The surface covered by this binder combines an aromatic-rich stretch of helix with neighbouring loops on the target, a PBP domain-containing protein from Dyella. All structures and outcomes here are model predictions, and experiments might show different effects on binding.

Target sequence: MRSHRLAWIAALTLLPLAAPCPAASTDAVRLVVIASASQPLKLAPDRDDLRNIYLKKIFIDDDGRRLIPVNLPPGTPLRALFASRLIGMGEPQLADYWNRQYFQGVSPPYVLASQQAVVRFVATTPGAIGYIASCHLDERVRVLLVVDPAIDPAAAGCGEPAAH

Starting minibinder: QESPEEIAKNFLAENKNFMVNALKKGMSREEFLENAKKDLSQIIGDEDAKKAAIEFYDYIKKLLR

Backbone model:
């Protein structure tokens, strides 16, 4: 007589809960293009229009006002990110573009020293367009476009106050 | 809050290599001055932009010696 009835008790595996989708952080830092809140642009620029504004292929607003795109200093991580995400060109390609354009009488966007300086300039200058990390937004400016909905805080400069 | 002088200095720093290359490729003095004045006058006004453009030209010409 041999008994064949010993069933191994299978260990209860806990069903893996689907890993919770990480909630999209409402605190994610965005890269945004801004204009004056009090003196809005007349055109409603899309992403391609904003690219062409920064390349100075579009330089007049719908009311005949000059458009004034502004940039951050060379070597700023946010400048490099903006160039790649909106313009679709790295710094070497942009340097070659601006060399050609400068010979034809078109200079690159004016450089401001900080994101805080960009907010101040854009807020007070009709036709001015700038870009910042969203942690620098205030009521004086309005968002024209979200270029990148989540950027590395290290590229954003959110913890760095204006010098002096 | 930036002074016309600070704005002109920053404009020169950003555009210096483009200015050098443009003069090497044969941009005339008149073209150089008009281009620098046109762009800078959007920010600091015509009289300051004209003065700065002349100073840029003289500086870049020295670099090309």
């Amino acid at each position: 007589m041999r008994s064949h009835r010993l069933a191994w008790i299978a260990a209860l595996t806990l069903l893996p809960l689907a890993a919770p989708c990480p909630a999209a952080s409402t605190d994610a830092v965005r890269l945004v293009v801004i204009a004056s809140a009090s003196q809005p642009l007349k055109l409603a620029p899309d992403r391609d229009d904003l690219r062409n504004i920064y390349l100075k292929k579009i330089f007049i607003d719908d009311d005949g006002r000059r458009l004034i795109p502004v940039n951050l200093p060379p070597g700023t991580p946010l400048r490099a990110l903006f160039a790649s995400r909106l313009i679709g060109m790295g710094e070497p390609q942009l340097a070659d573009y601006w060399n050609r354009q400068y010979f034809q009488g078109v200079s690159p966007p004016y450089v401001l020293a900080s994101q805080q300086a960009v907010v101040r300039f854009v807020a007070t200058t009709p036709g001015a367009i700038g870009y910042i990390a969203s942690c620098h937004l205030d009521e004086r400016v309005r968002v024209l476009l979200v270029v990148d909905p989540a950027i590395d805080p290290a590229a954003a400069g959110c913890g760095e106050p204006a010098a002096h | 809050q930036e002074s016309p002088e600070e704005i002109a200095k920053n404009f020169l720093a950003e555009n210096k290599n483009f200015m050098v290359n443009a003069l090497k490729k044969g941009m005339s003095r008149e073209e150089f001055l008009e281009n620098a004045k046109k762009d800078l006058s959007q920010i600091i006004g015509d009289e300051d932009a004209k003065k700065a453009a002349i100073e840029f030209y003289d500086y870049i010409k020295k670099l090309l010696r």

The 65-residue binder meets the target through helix 1, helix 2 and the loop between them. Substitutions are always in the binder, and each design is compared with the parent, the best design up to that point.

What does I7V do in helix 1?

Result: The design ranks worse. I7 rests against target Y110 and makes a backbone hydrogen bond to it, whereas the shorter valine touches target L112 instead. Binder E2 picks up target A113, but binder N15 leaves target Y102, suggesting an unhelpful shift of the helix.

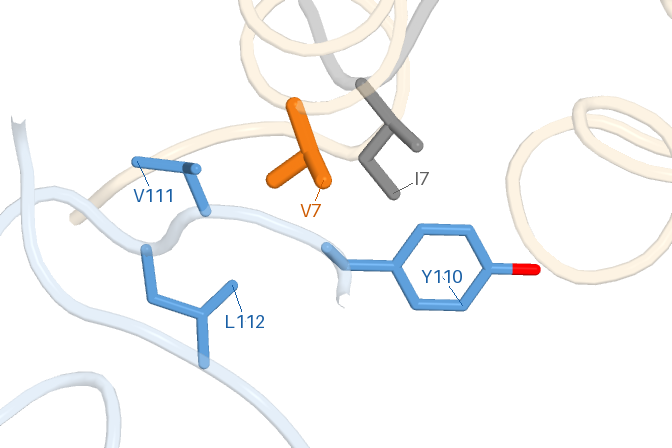
I7V near target Y110, V111 and L112, with the old side chain gray, the new one orange and target residues blue. Throughout, dashed lines are the polar contacts of just the one model drawn; the text goes by what most predictions agree on, which may be fewer bonds.

How does N10Q+M19L fare?

Result: A much weaker binder is expected. In the parent, N10 only grazes target Y110 and V111, while M19 lies against target Y102. Both helix 1 substitutions are conservative, yet the model cannot place the variant reliably, and either could be responsible.

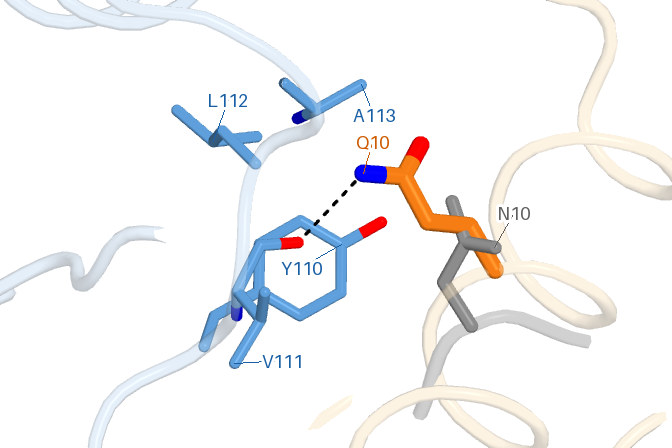
N10Q beside target Y110, V111, L112 and A113.

What follows from E14L+N15Y, also in helix 1?

Result: It ranks far worse. E14 forms a salt bridge with target R79 and touches V111, and N15 sits against target Y102 and P108. The variant has no dependable pose, so crowding by the larger tyrosine is only a guess.

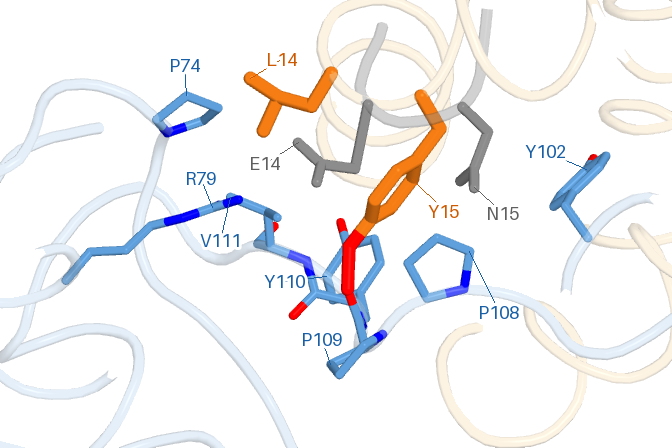
E14L and N15Y among target P74, R79, Y102, P108 and V111.

How does F11Y+E14S+A22D+K38E compare?

Result: Predicted binding is much weaker. In the parent, F11 meets target Y110, E14 pairs with target R79, A22 faces target Y102, and K38 in helix 2 hydrogen-bonds to the backbone of target G105. The variant's placement is uncertain. Putting a carboxylate against a ring at 22 may be costly, but no substitution is isolated.

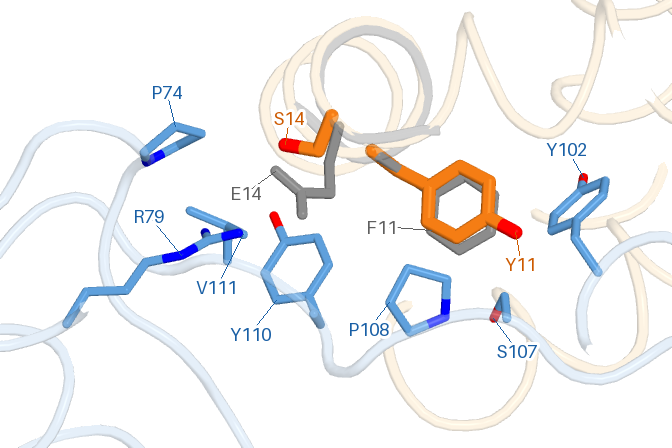
F11Y and E14S, overlaid on the parent's pose, near target R79, S107, Y110 and V111.

What happens with M27Y in the connecting loop?

Result: The ranking falls a long way. Like methionine, tyrosine touches target F103, and it adds hydrogen bonds to the target backbone at Y102 and F103. However, binder I7 loses its hold on target Y110, so the local gain may come at the cost of the overall fit.

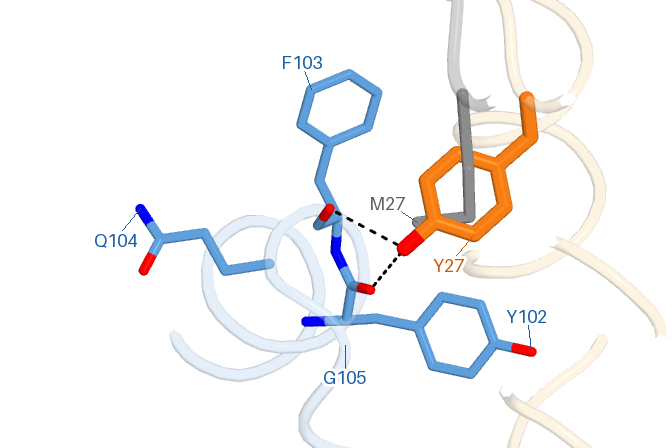
M27Y beside target Y102, F103, Q104 and G105.

And M27D at the same position?

Result: This design is expected to be a far weaker binder. Methionine offers target F103 a flexible, nonpolar partner, which a short, charged aspartate probably cannot replace. No trustworthy pose emerges.

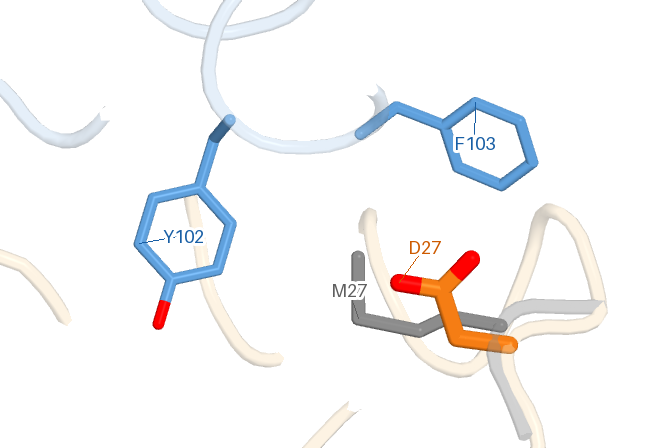
M27D, overlaid on the parent's pose, near target Y102 and F103.

What is the effect of E14A+M19E?

Result: It ranks much worse. Alanine removes the side chain that reaches target R79 and V111, and glutamate brings charge where methionine covers target Y102. Either could hurt, and the predicted complex is too uncertain to tell.

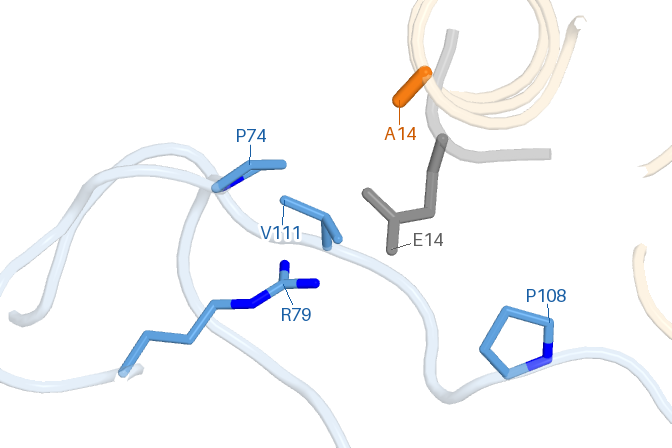
E14A, overlaid on the parent's pose, near target P74, R79, P108 and V111.

How does E14M fare on its own?

Result: The design ranks better and becomes the parent. Methionine gives up the salt bridge with target R79 but keeps V111 and adds P74, a nonpolar pair that plausibly suits its long, flexible chain. Binder N10 now hydrogen-bonds to target Y110 and the V111 backbone, although I7 loses its backbone bond and N15 its contact with target Y102.

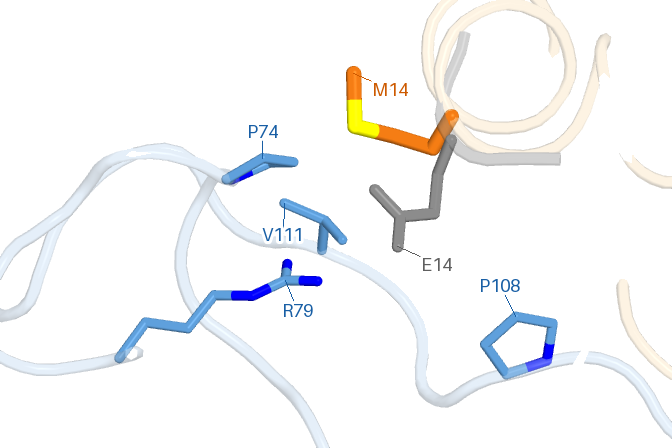
E14M among target P74, R79, P108 and V111.

What does N10L+F18L+K25E+Q42E do?

Result: Binding is predicted to weaken sharply, and the pose becomes unreliable. Leucine at 10 cannot make asparagine's side-chain hydrogen bonds, and at 18 it removes a ring nestled among target W98, N99, Y102 and P108. The glutamates put negative charge where K25 meets target F103 and Q42 meets target I68. The blame cannot be divided.

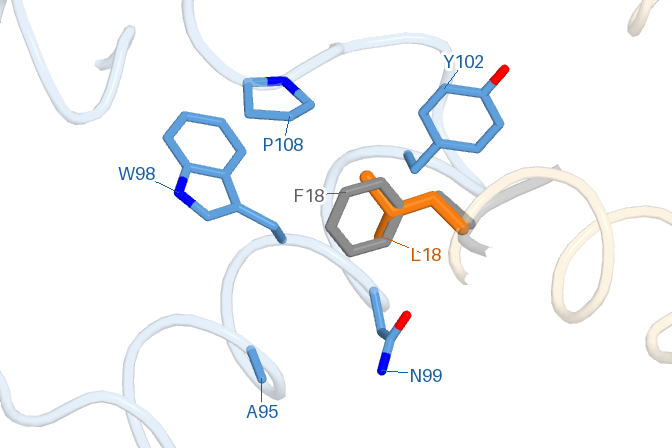
F18L among target A95, W98, N99, Y102 and P108.

How does F18Y+K25R compare in helix 1?

Result: A stronger binder is expected, and both substitutions are carried forward. Y18 keeps the same target neighbours, W98, N99, Y102 and P108, while R25 stays against target F103. Arginine's flat guanidinium group can suit an aromatic ring, but the unchanged contacts neither explain the gain nor show which substitution supplies it.

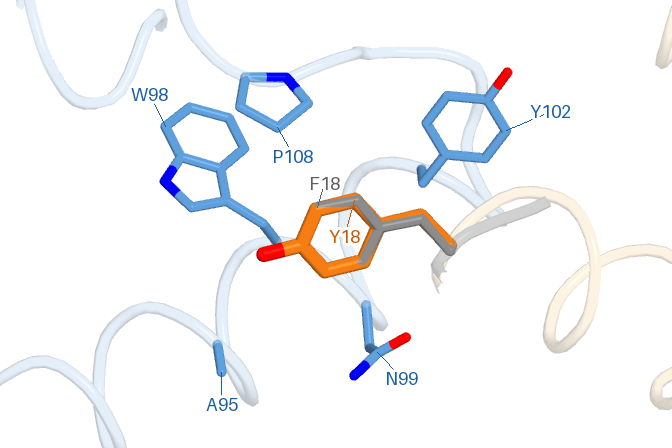
F18Y among target A95, W98, N99, Y102 and P108.

What comes of I7V+N10A+M27L+I43V?

Result: It ranks far below the parent. V7 still touches target Y110 and regains a backbone bond, and V43 in helix 2 still meets target Y110 and F121. But A10 loses the hydrogen bonds to target Y110 and V111, and L27 hardly reaches target F103. Together, these changes seem to thin the interface.

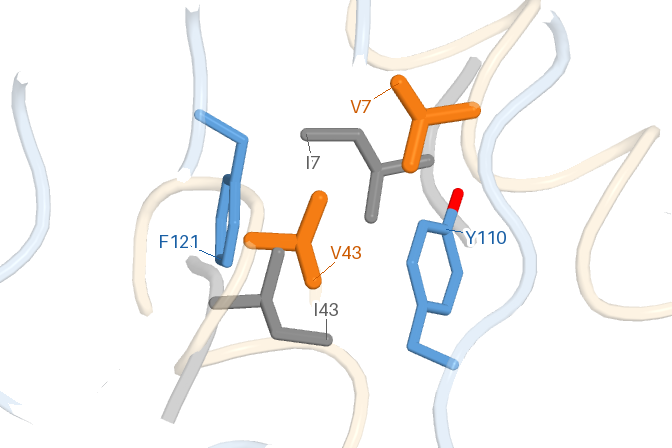
I7V and I43V beside target Y110 and F121.

What about Y18S+I43E?

Result: The design is expected to bind far more weakly, with no convincing pose. Serine strips away the ring beside target W98 and Y102, while glutamate puts charge where isoleucine meets target Y110 and F121. Both changes plausibly spoil nonpolar packing.

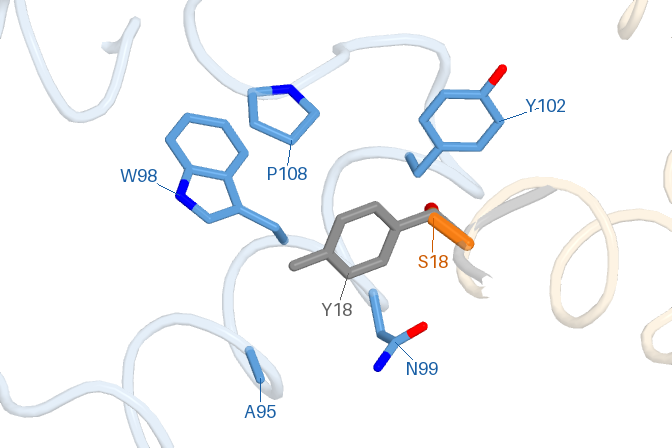
Y18S, overlaid on the parent's pose, among target W98, N99, Y102 and P108.

How does A22R+D39V fare?

Result: Much worse is how it ranks, and its position on the target is unresolved. Small A22 sits against target Y102 and F103, where arginine may not fit. In helix 2, D39 hydrogen-bonds to the side chain and backbone of target S107, which valine's side chain cannot do.

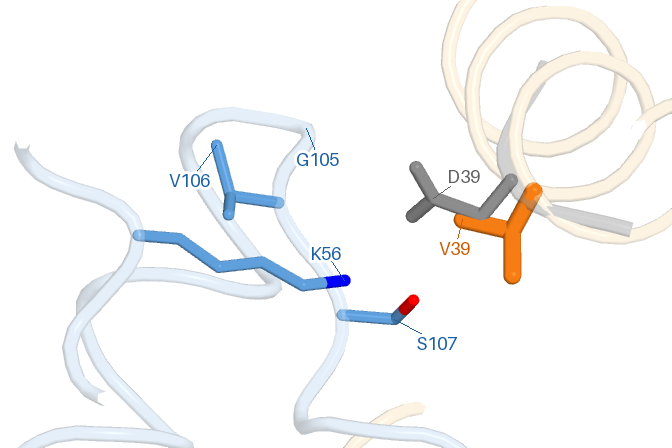
D39V, overlaid on the parent's pose, near target K56, G105, V106 and S107.

What does M27W+N35L do?

Result: A far weaker binder is predicted. W27 keeps target F103 and L35, in helix 2, keeps target G105, and both add target Y102. Binder D39 loses its bond to the backbone of target S107, but the contacts do not readily explain so large a drop.

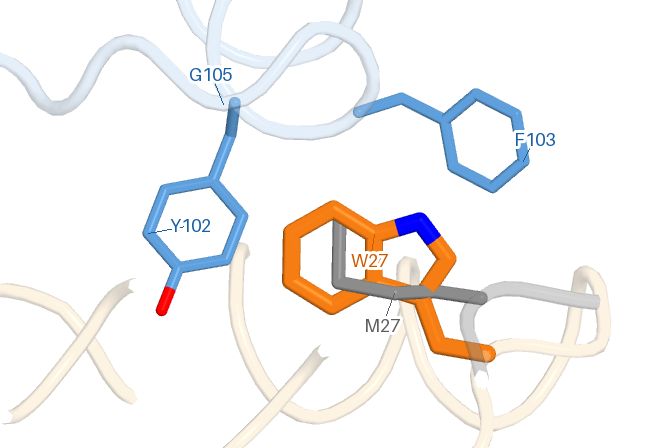
M27W beside target Y102, F103 and G105.

What happens with M19K alone?

Result: The design ranks far worse and cannot be docked with confidence. Lysine is about as long as methionine but ends in a charge. The contact with target Y102, or the binder's own fold, probably needs methionine's nonpolar character, and perhaps its shape.

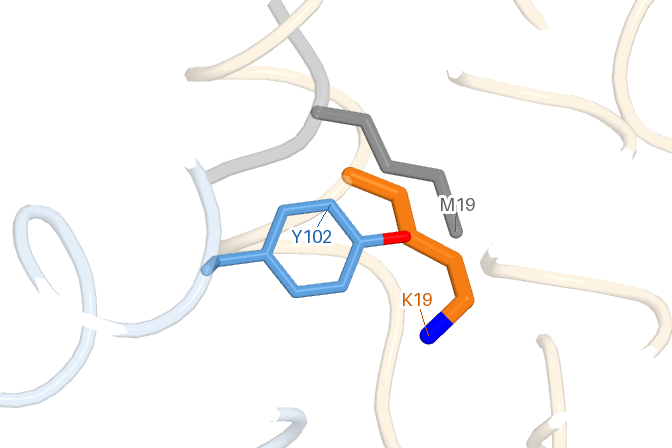
M19K beside target Y102.

How does K38R compare?

Result: It ranks about level with the parent, which is retained. Arginine hydrogen-bonds to the backbone of target G105 just as lysine does. Binder D39 again loses its bond to the backbone of target S107, so that bond appears dispensable.

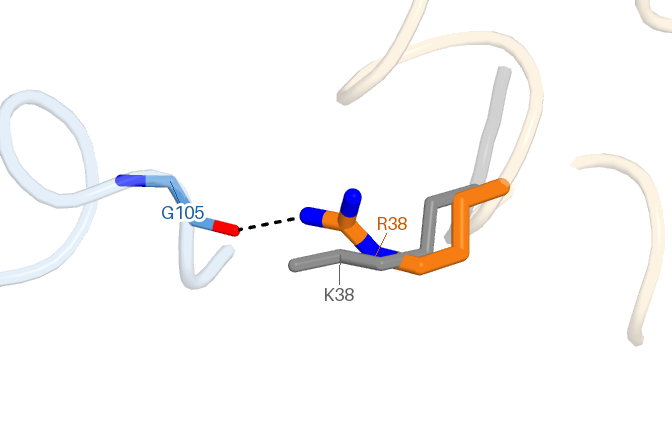
K38R beside target G105.

What is the effect of Y18V+M19L+Q42E+I43V?

Result: Expected binding is much weaker. The substitutions remove the ring beside target W98, reshape the contact with target Y102, add charge near target I68 and shorten the side chain facing target Y110 and F121. Without a reliable pose, their effects cannot be separated.

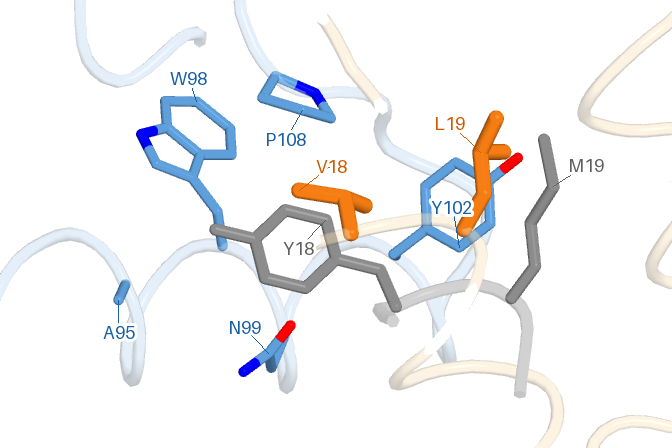
Y18V and M19L near target W98, N99, Y102 and P108.

What follows from F11Y+N35H+A36T+I43F?

Result: The design ranks better, and all four substitutions are kept. Y11 retains target Y110 and adds a hydrogen bond to S107. Where N35 touches only target G105, H35 also lies along Y102, V106 and S107, hydrogen-bonding to the G105 backbone and to S107. T36 brushes target Y102, unlike the alanine, and F43 adds target I68 to Y110 and F121.

Elsewhere, binder N15 regains target Y102, binder Q42 moves from target I68 to R66, and binder K38 and D39 lose their bonds to the target backbone. Fuller coverage of the target loop may explain the gain, though no single substitution can take the credit.

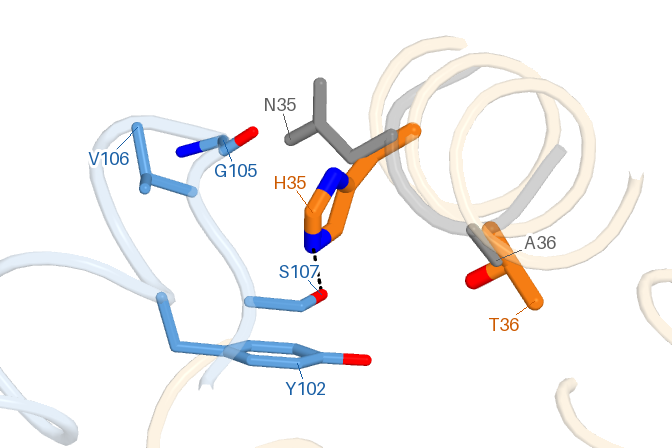
N35H and A36T beside target Y102, G105, V106 and S107.

What does G26F do in the connecting loop?

Result: It is expected to be a much weaker binder. Phenylalanine reaches target F103, which glycine only skims, but binder R25 loses that ring and binder N15 loses target Y102. Binder K38 also comes close to the like charge of target R66. The loop may depend on glycine's backbone freedom.

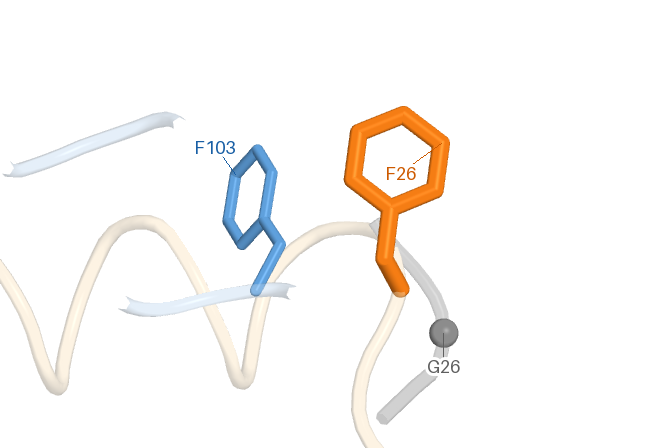
G26F beside target F103.

The best design overall carries F11Y+M14, from E14M, along with F18Y+K25R and N35H+A36T+I43F. It ranks far better than the start, and its interface is predicted with confidence.

Final sequence: QESPEEIAKNYLAMNKNYMVNALKRGMSREEFLEHTKKDLSQFIGDEDAKKAAIEFYDYIKKLLR

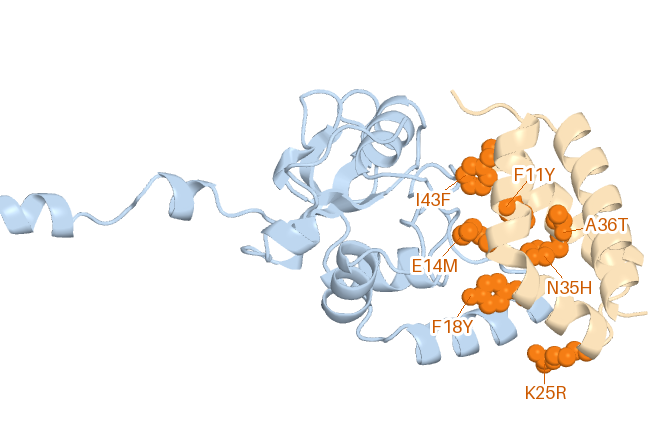
The final complex, with the target pale blue, the binder pale orange and the side chains that differ from the start as orange spheres.

Against this target, the predictions favor close coverage of its aromatic residues. Binder position 18 suits an aromatic ring among target W98, N99, Y102 and P108, with M19, small A22, R25 and M27 covering target Y102 and F103. Around target Y110, they favor isoleucine at 7, an aromatic at 11 and a large nonpolar side chain at 43. Methionine at 14, against target P74 and V111, outranks a salt-bridging glutamate.

Polar partners complete the modelled interface: binder N10 bonds to target Y110 and V111, binder N21 to target N99, and binder Y11, H35 and D39 to target S107, with D39 also forming a salt bridge to target K56. Position 38 accepts lysine or arginine.

The predictions disfavor charge at 19 or 27 and bulky rings at 26 or 27, even when those rings add contacts. Designs that shrink position 18 or put charge at 22 or 43 also rank poorly, although those substitutions appear only in combination with others.